Mutating a helical minibinder against a phage head-tail adaptor

A surface that mixes charged and nonpolar side chains poses a chemical problem: a binder has to displace water from it without leaving buried polar groups unpaired. The site studied here, formed by strands and loops of a phage head-tail adaptor from Eubacteriales, was such a surface.

Target sequence: MRFDTLAKVYKIEKISDGQGGYIEDKNFYKDIYCNKSSLRLEKQIQIFGVANYESINIITMDEIDVKSFYILINGIYYKSISKPKRVKNKTYITLDVLEHAS

Starting binder, 80 residues: GKKEAKRVEGLLEEVYDIEMPVYKVDRKIVKRLRKAEANGASKAKIARIQRERDRVNVIAEPIDRAADALFEMLKAAEAQ

The predicted pose of the binder on its target:
Amino acid sequence: MRFDTLAKVYKIEKISDGQGGYIEDKNFYKDIYCNKSSLRLEKQIQIFGVANYESINIITMDEIDVKSFYILINGIYYKSISKPKRVKNKTYITLDVLEHAS
Amino acid sequence: GKKEAKRVEGLLEEVYDIEMPVYKVDRKIVKRLRKAEANGASKAKIARIQRERDRVNVIAEPIDRAADALFEMLKAAEAQ
Repeated sequence: MRFDTLAKVYKIEKISDGQGGYIEDKNFYKDIYCNKSSLRLEKQIQIFGVANYESINIITMDEIDVKSFYILINGIYYKSISKPKRVKNKTYITLDVLEHAS
Repeated sequence: GKKEAKRVEGLLEEVYDIEMPVYKVDRKIVKRLRKAEANGASKAKIARIQRERDRVNVIAEPIDRAADALFEMLKAAEAQ
């Protein structure tokens, strides 16, 4: 498995809007190198209830010690849909597309 | 269940121990490739180094497939 994909991780912080709501602010956390792959259709339906062709899995040897984050890969922002799973020296993350950067 | 998940996780960790030396070899080749590119090495030399990476990947691929299968078993066992 090759970890050749550069991904930028952004930590999400909630900032009060002064009216009982909040605004999300994203701050650069770190660069990671990862392996990116598509989810199998069966898994997409299991997780999302419908096909989601832009959803991905990533695997990295880097640690991600933040609860809420976005990941930027090749001009596309992804949001984590579950807590990162770490087994020994590998971190597994399932992601959904949030938006395309221009 | 919980007992099966722990056993599968232990097997997965053992497979990762086998993978780590292969990844270290690949990292050394990548370092050589980057240095050759920075030094303006010939296309033939760069292609030769890239073929070394491809040979390492042939060794790594069956191990990675085993790791992927064990990870899916772990997720299934945790869901029970």

All structures and effects on binding came from computation, so they are plausible estimates rather than measurements. Each variant was made from the template, meaning the best design up to that point, and was ranked against it. Mutations always refer to the binder.

1. The binder bearing E19D and D64T outperformed the template in the prediction. On helix 1, the shorter D19 kept the salt bridge to target K90, and it also packed against target M1 and hydrogen-bonded to its backbone. On helix 2, T64 still touched M1 but lacked the backbone hydrogen bond of D64. The pose shifted, adding contacts with target R2, N57 and V87. Neither mutation could be credited alone, and both were carried forward.

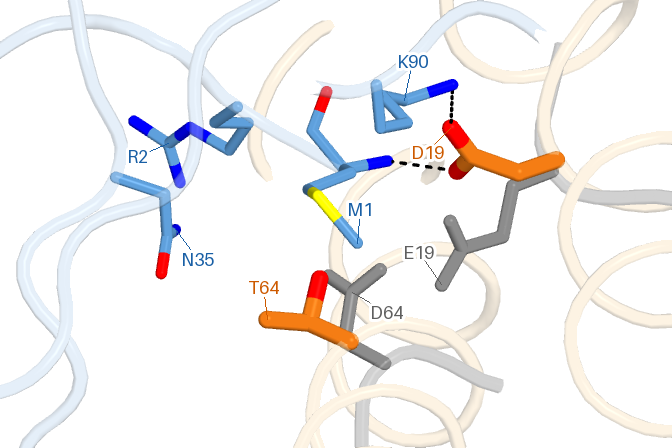
E19D and D64T near target M1, R2, N35 and K90, with the old binder laid onto the new pose (old side chains gray, new ones orange, target residues blue). Throughout, dashed lines are the polar contacts of just the one model drawn; some don't hold up in repeat predictions, and the text doesn't count them.

2. D19M had a large consequence for predicted complex formation: a loss. D19 had engaged both the charge of target K90 and the backbone of target M1, and methionine has no carboxylate for either job. That was a plausible cause, although the variant could not be placed reliably on the target. The template kept D19.

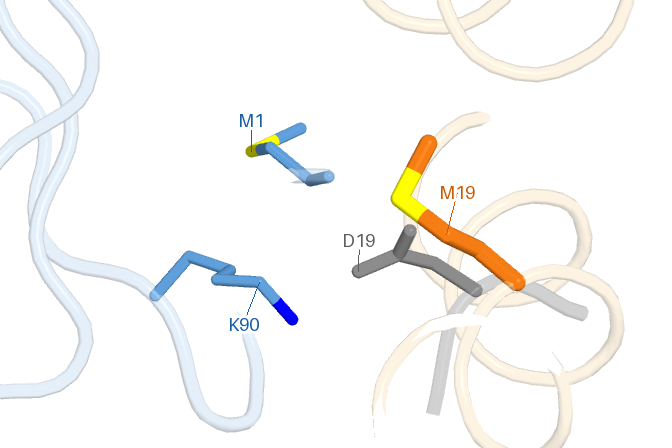
D19M near target M1 and K90, with the variant laid onto the earlier design's pose.

3. Seemingly, the R65M variant's predicted affinity matched that of the template. Arginine and methionine alike only grazed target L39 from helix 2, suggesting a peripheral position. Elsewhere, binder E9 lost its packing on target V87, and binder M20 on target M61, at no evident cost. The mutation was not kept.

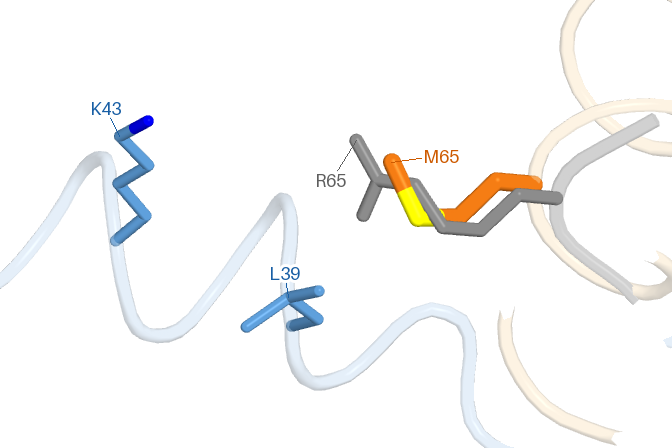
R65M beside target L39 and K43.

4. Modelled binding after F71L was improved. On helix 2, the phenylalanine had rested on target N57 and Y92, whereas leucine lay against I59 and Y92. A branched aliphatic side chain may have fitted this patch of strands better than a flat ring, even though binder Y16 lost its packing and hydrogen bond with target Y92. This variant became the template.

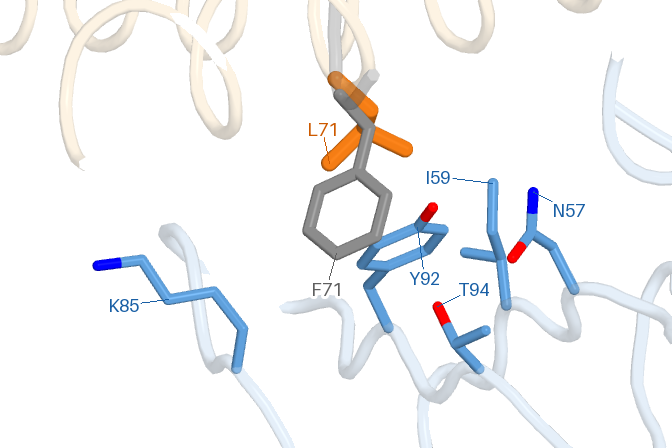
F71L among target N57, I59, K85, Y92 and T94.

5. Introducing A60E gave a decline in predicted binding. The alanine on helix 2 had scarcely reached target M1. Glutamate packed on target M1 and R2, hydrogen-bonded to the M1 backbone and formed a salt bridge with R2, so the contacts did not explain the result. Perhaps stripping water from the carboxylate cost more than these interactions repaid. A60 stayed.

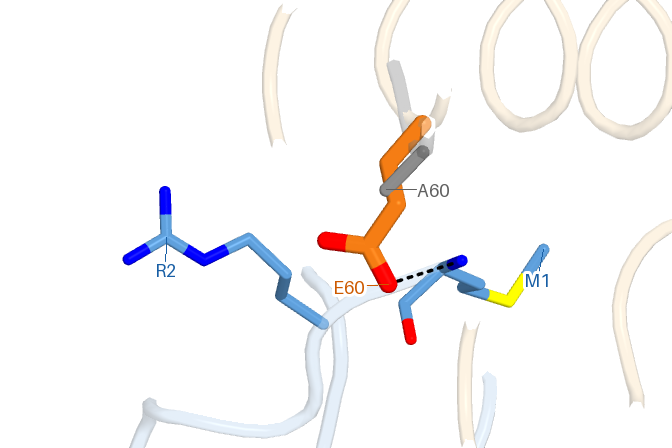
A60E beside target M1 and R2.

6. For this binder, Y16D helped predicted binding. The tyrosine on helix 1 had leaned on target V87 and K90. Aspartate instead packed against target K88 and N89, hydrogen-bonded to N89 and formed a salt bridge with K90, while nearby packing rearranged and binder L71 lost touch with target I59. A negative charge probably suited this lysine-rich turn better than an aromatic ring. D16 entered the template.

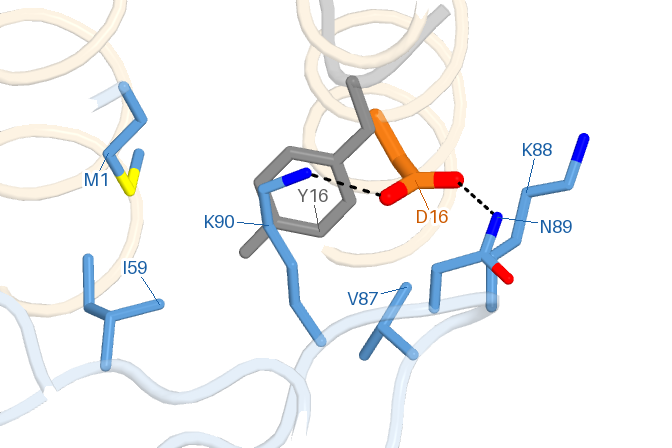
Y16D with target M1, I59, V87, K88, N89 and K90.

7. The binder bearing D19E underperformed the template by a wide margin in the prediction, and no dependable pose emerged. Glutamate preserved the charge, so its extra methylene may have spoiled the fit of D19 between target M1 and K90. E19 had reached K90 in the starting design, however, which suggested that the penalty depended on the mutations adopted since. D19 was retained.

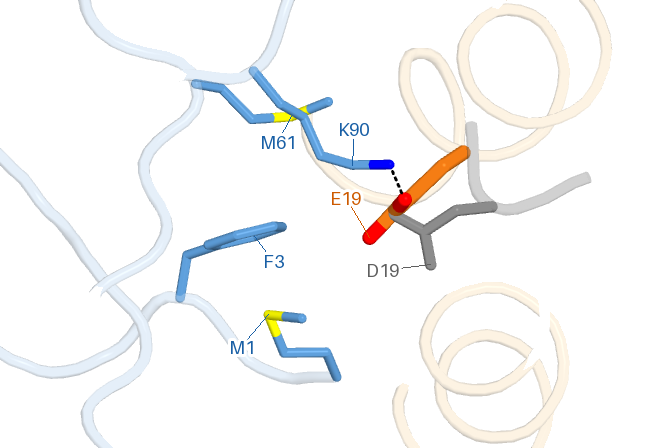
D19E with target M1, F3, M61 and K90.

8. D17W made no appreciable difference to computed complex formation. The aspartate on helix 1 had formed a salt bridge with target K88, while tryptophan found no lasting partner. Exposed salt bridges often contribute little because water competes for both charges, and that may have applied here. The template was unchanged.

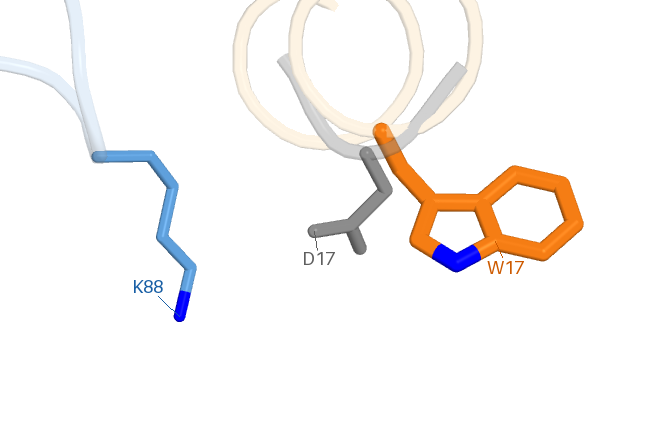
D17W beside target K88.

9. The A67V variant's predicted affinity seemed about the same as the template's. Alanine on helix 2 had only brushed target M1 and I59, and the larger valine packed on M1 and Y92. Hydrogen bonds to target N89 and T94 appeared elsewhere, but one to target N57 disappeared, as did some packing on target V87. The gains and losses may have cancelled, and A67 remained.

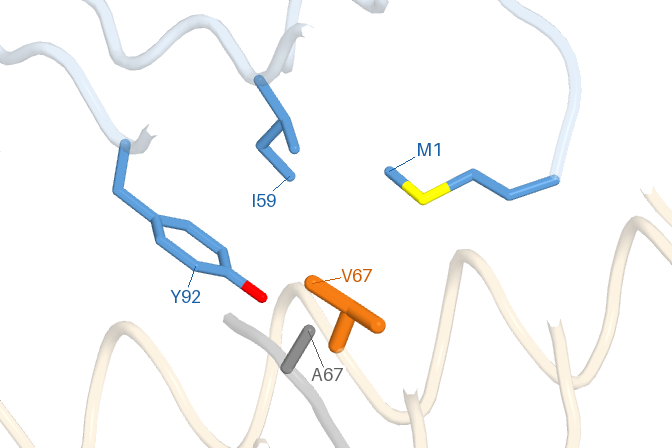
A67V among target M1, I59 and Y92.

10. Computed binding after M20Q was essentially unchanged. Methionine on helix 1 had touched target M61 and N89, and the more polar glutamine kept only N89. Binder D16 gained a hydrogen bond to the N89 backbone, while binder E13 left target V87. The contact between the methionines thus appeared dispensable or easily offset. The template kept M20.

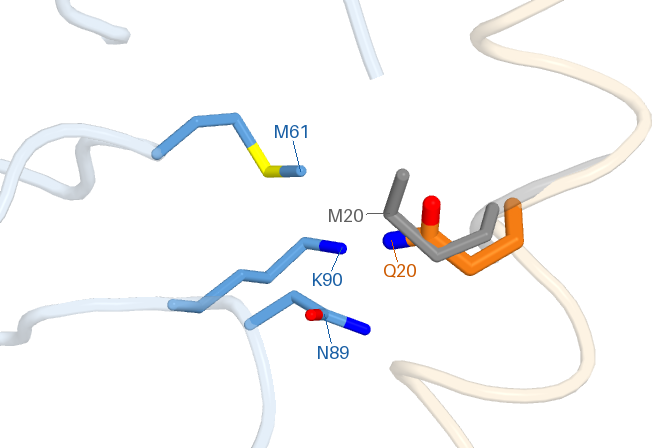
M20Q near target M61, N89 and K90.

11. Introducing Y23F and N57W together brought a steep decline in predicted binding. On helix 1, F23 packed on target F3 and M61 as the tyrosine had, and on helix 2, W57 lay against target R2 as the asparagine had. The contacts therefore offered no explanation. The missing hydroxyl, the bulky indole or their combination could have been responsible, and neither mutation was kept.

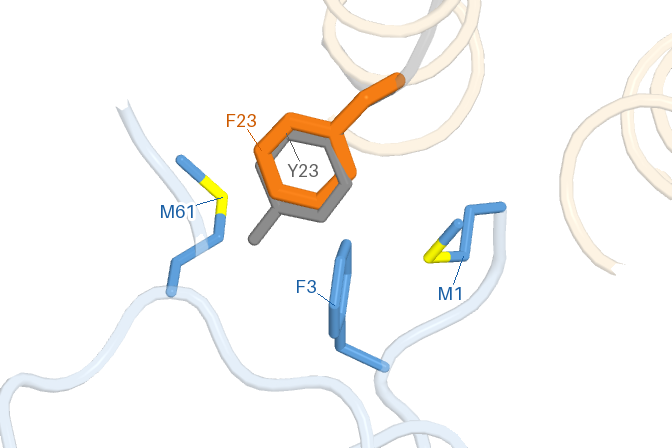
Y23F with target M1, F3 and M61.

12. For this binder, Y23V was predicted to be binding-neutral. Valine held on to target F3 but no longer reached target M61. Neither the ring nor the hydroxyl of Y23 seemed essential, which made hydroxyl loss alone an unlikely explanation for variant 11. Y23 stayed in the template.

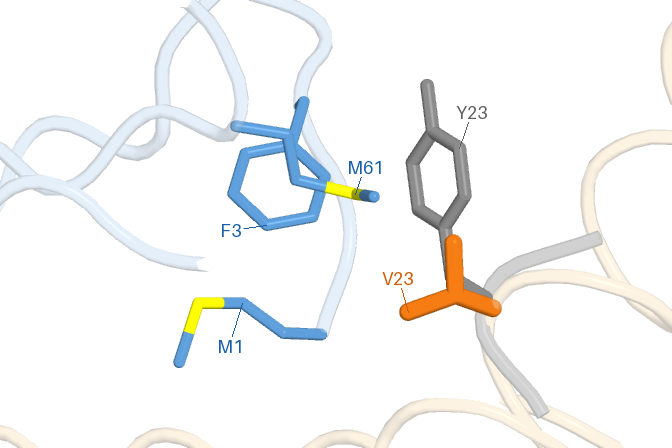
Y23V with target M1, F3 and M61.

13. The binder bearing N57Y performed like the template in the prediction. Tyrosine packed on target R2 just as asparagine had, and binder D26 gained a salt bridge to that arginine. An aromatic ring was thus tolerated here, so the trouble in variant 11 may have been specific to tryptophan or to its pairing with F23. The binder retained N57.

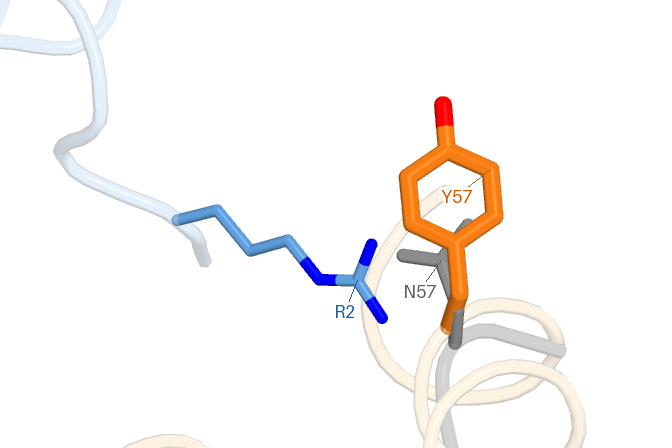
N57Y beside target R2, with the old binder laid onto the new pose.

14. D16E was of little consequence for modelled complex formation. Glutamate gave up the salt bridge to target K90 but packed on that residue, and it hydrogen-bonded to target Y92 and the backbone of N89 and K90. Among other shifts, binder E9 lost a salt bridge to target K85. This turn apparently offered enough polar partners for an acid of either length. D16 was retained.

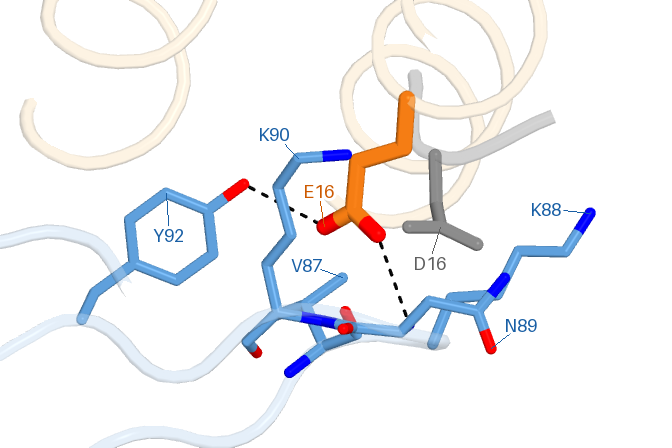
D16E with target V87, K88, N89, K90 and Y92.

15. Seemingly, the E78K variant's computed affinity was level with the template's. Near the end of helix 2, a salt bridge with target K85 gave way to neighbouring positive charges. The contacts alone would have suggested a penalty, but flexible lysines near a helix end can probably avoid each other in solvent. The mutation was not adopted.

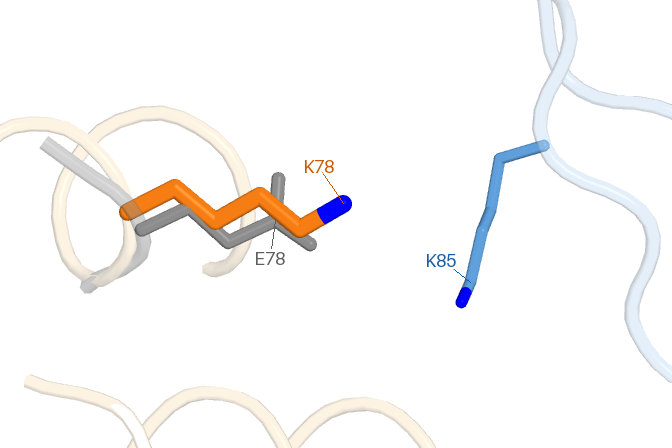
E78K beside target K85, with the old binder laid onto the new pose.

16. Predicted binding after D68F was improved. The aspartate on helix 2 had made only glancing contact with target I59. Phenylalanine spread across target N35, K36, S37, N57, I58 and I59. The ring probably helped by covering a largely unused stretch of the strands, and removing a charge beside the nonpolar I59 may also have contributed. F68 was kept.

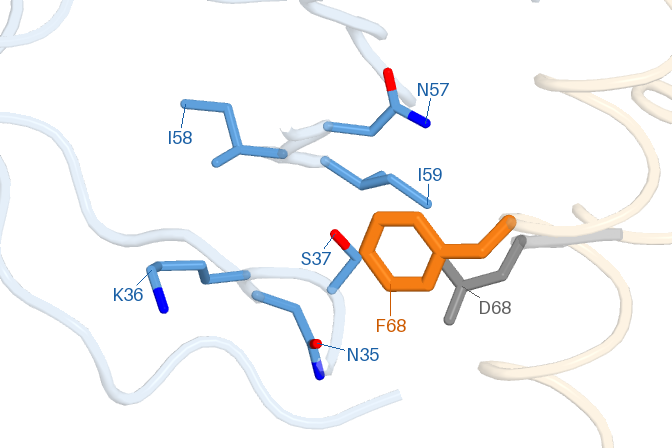
D68F with target N35, K36, S37, N57, I58 and I59.

Variant 16 was the best design overall. It carried Y16D, E19D, D64T, D68F and F71L, ranked far above the starting binder and had a confidently predicted interface.

Final sequence: GKKEAKRVEGLLEEVDDIDMPVYKVDRKIVKRLRKAEANGASKAKIARIQRERDRVNVIAEPITRAAFALLEMLKAAEAQ

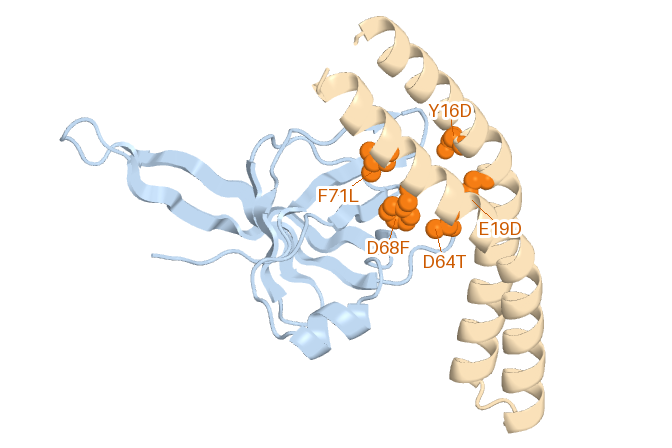
The whole final complex, with the target pale blue, the binder pale orange and the side chains that differ from the start as orange spheres.

For this target, the predictions favored acidic side chains on helix 1 facing target K90. Binder position 19 was the most demanding of those tested: aspartate linked K90 to the backbone of target M1, and replacing it with methionine or even glutamate was heavily penalized. Position 16 preferred aspartate to tyrosine but accepted glutamate about equally.

On helix 2, the predictions favored nonpolar packing against the target's strands, with phenylalanine at position 68 and leucine at position 71, beside target Y92. Threonine at position 64 was compatible with packing on target M1, though its own contribution was never isolated.

The predictions argued against glutamate at binder position 60 and against combining F23 with W57, while the single mutations tried at positions 17, 20, 23, 57, 65, 67 and 78 mattered little. Salt bridges to target K85 and K88 could be given up, and an extra one to target R2 brought no benefit. The favored binder thus placed its acids around target K90 and laid well-fitted nonpolar side chains across the adjoining strands.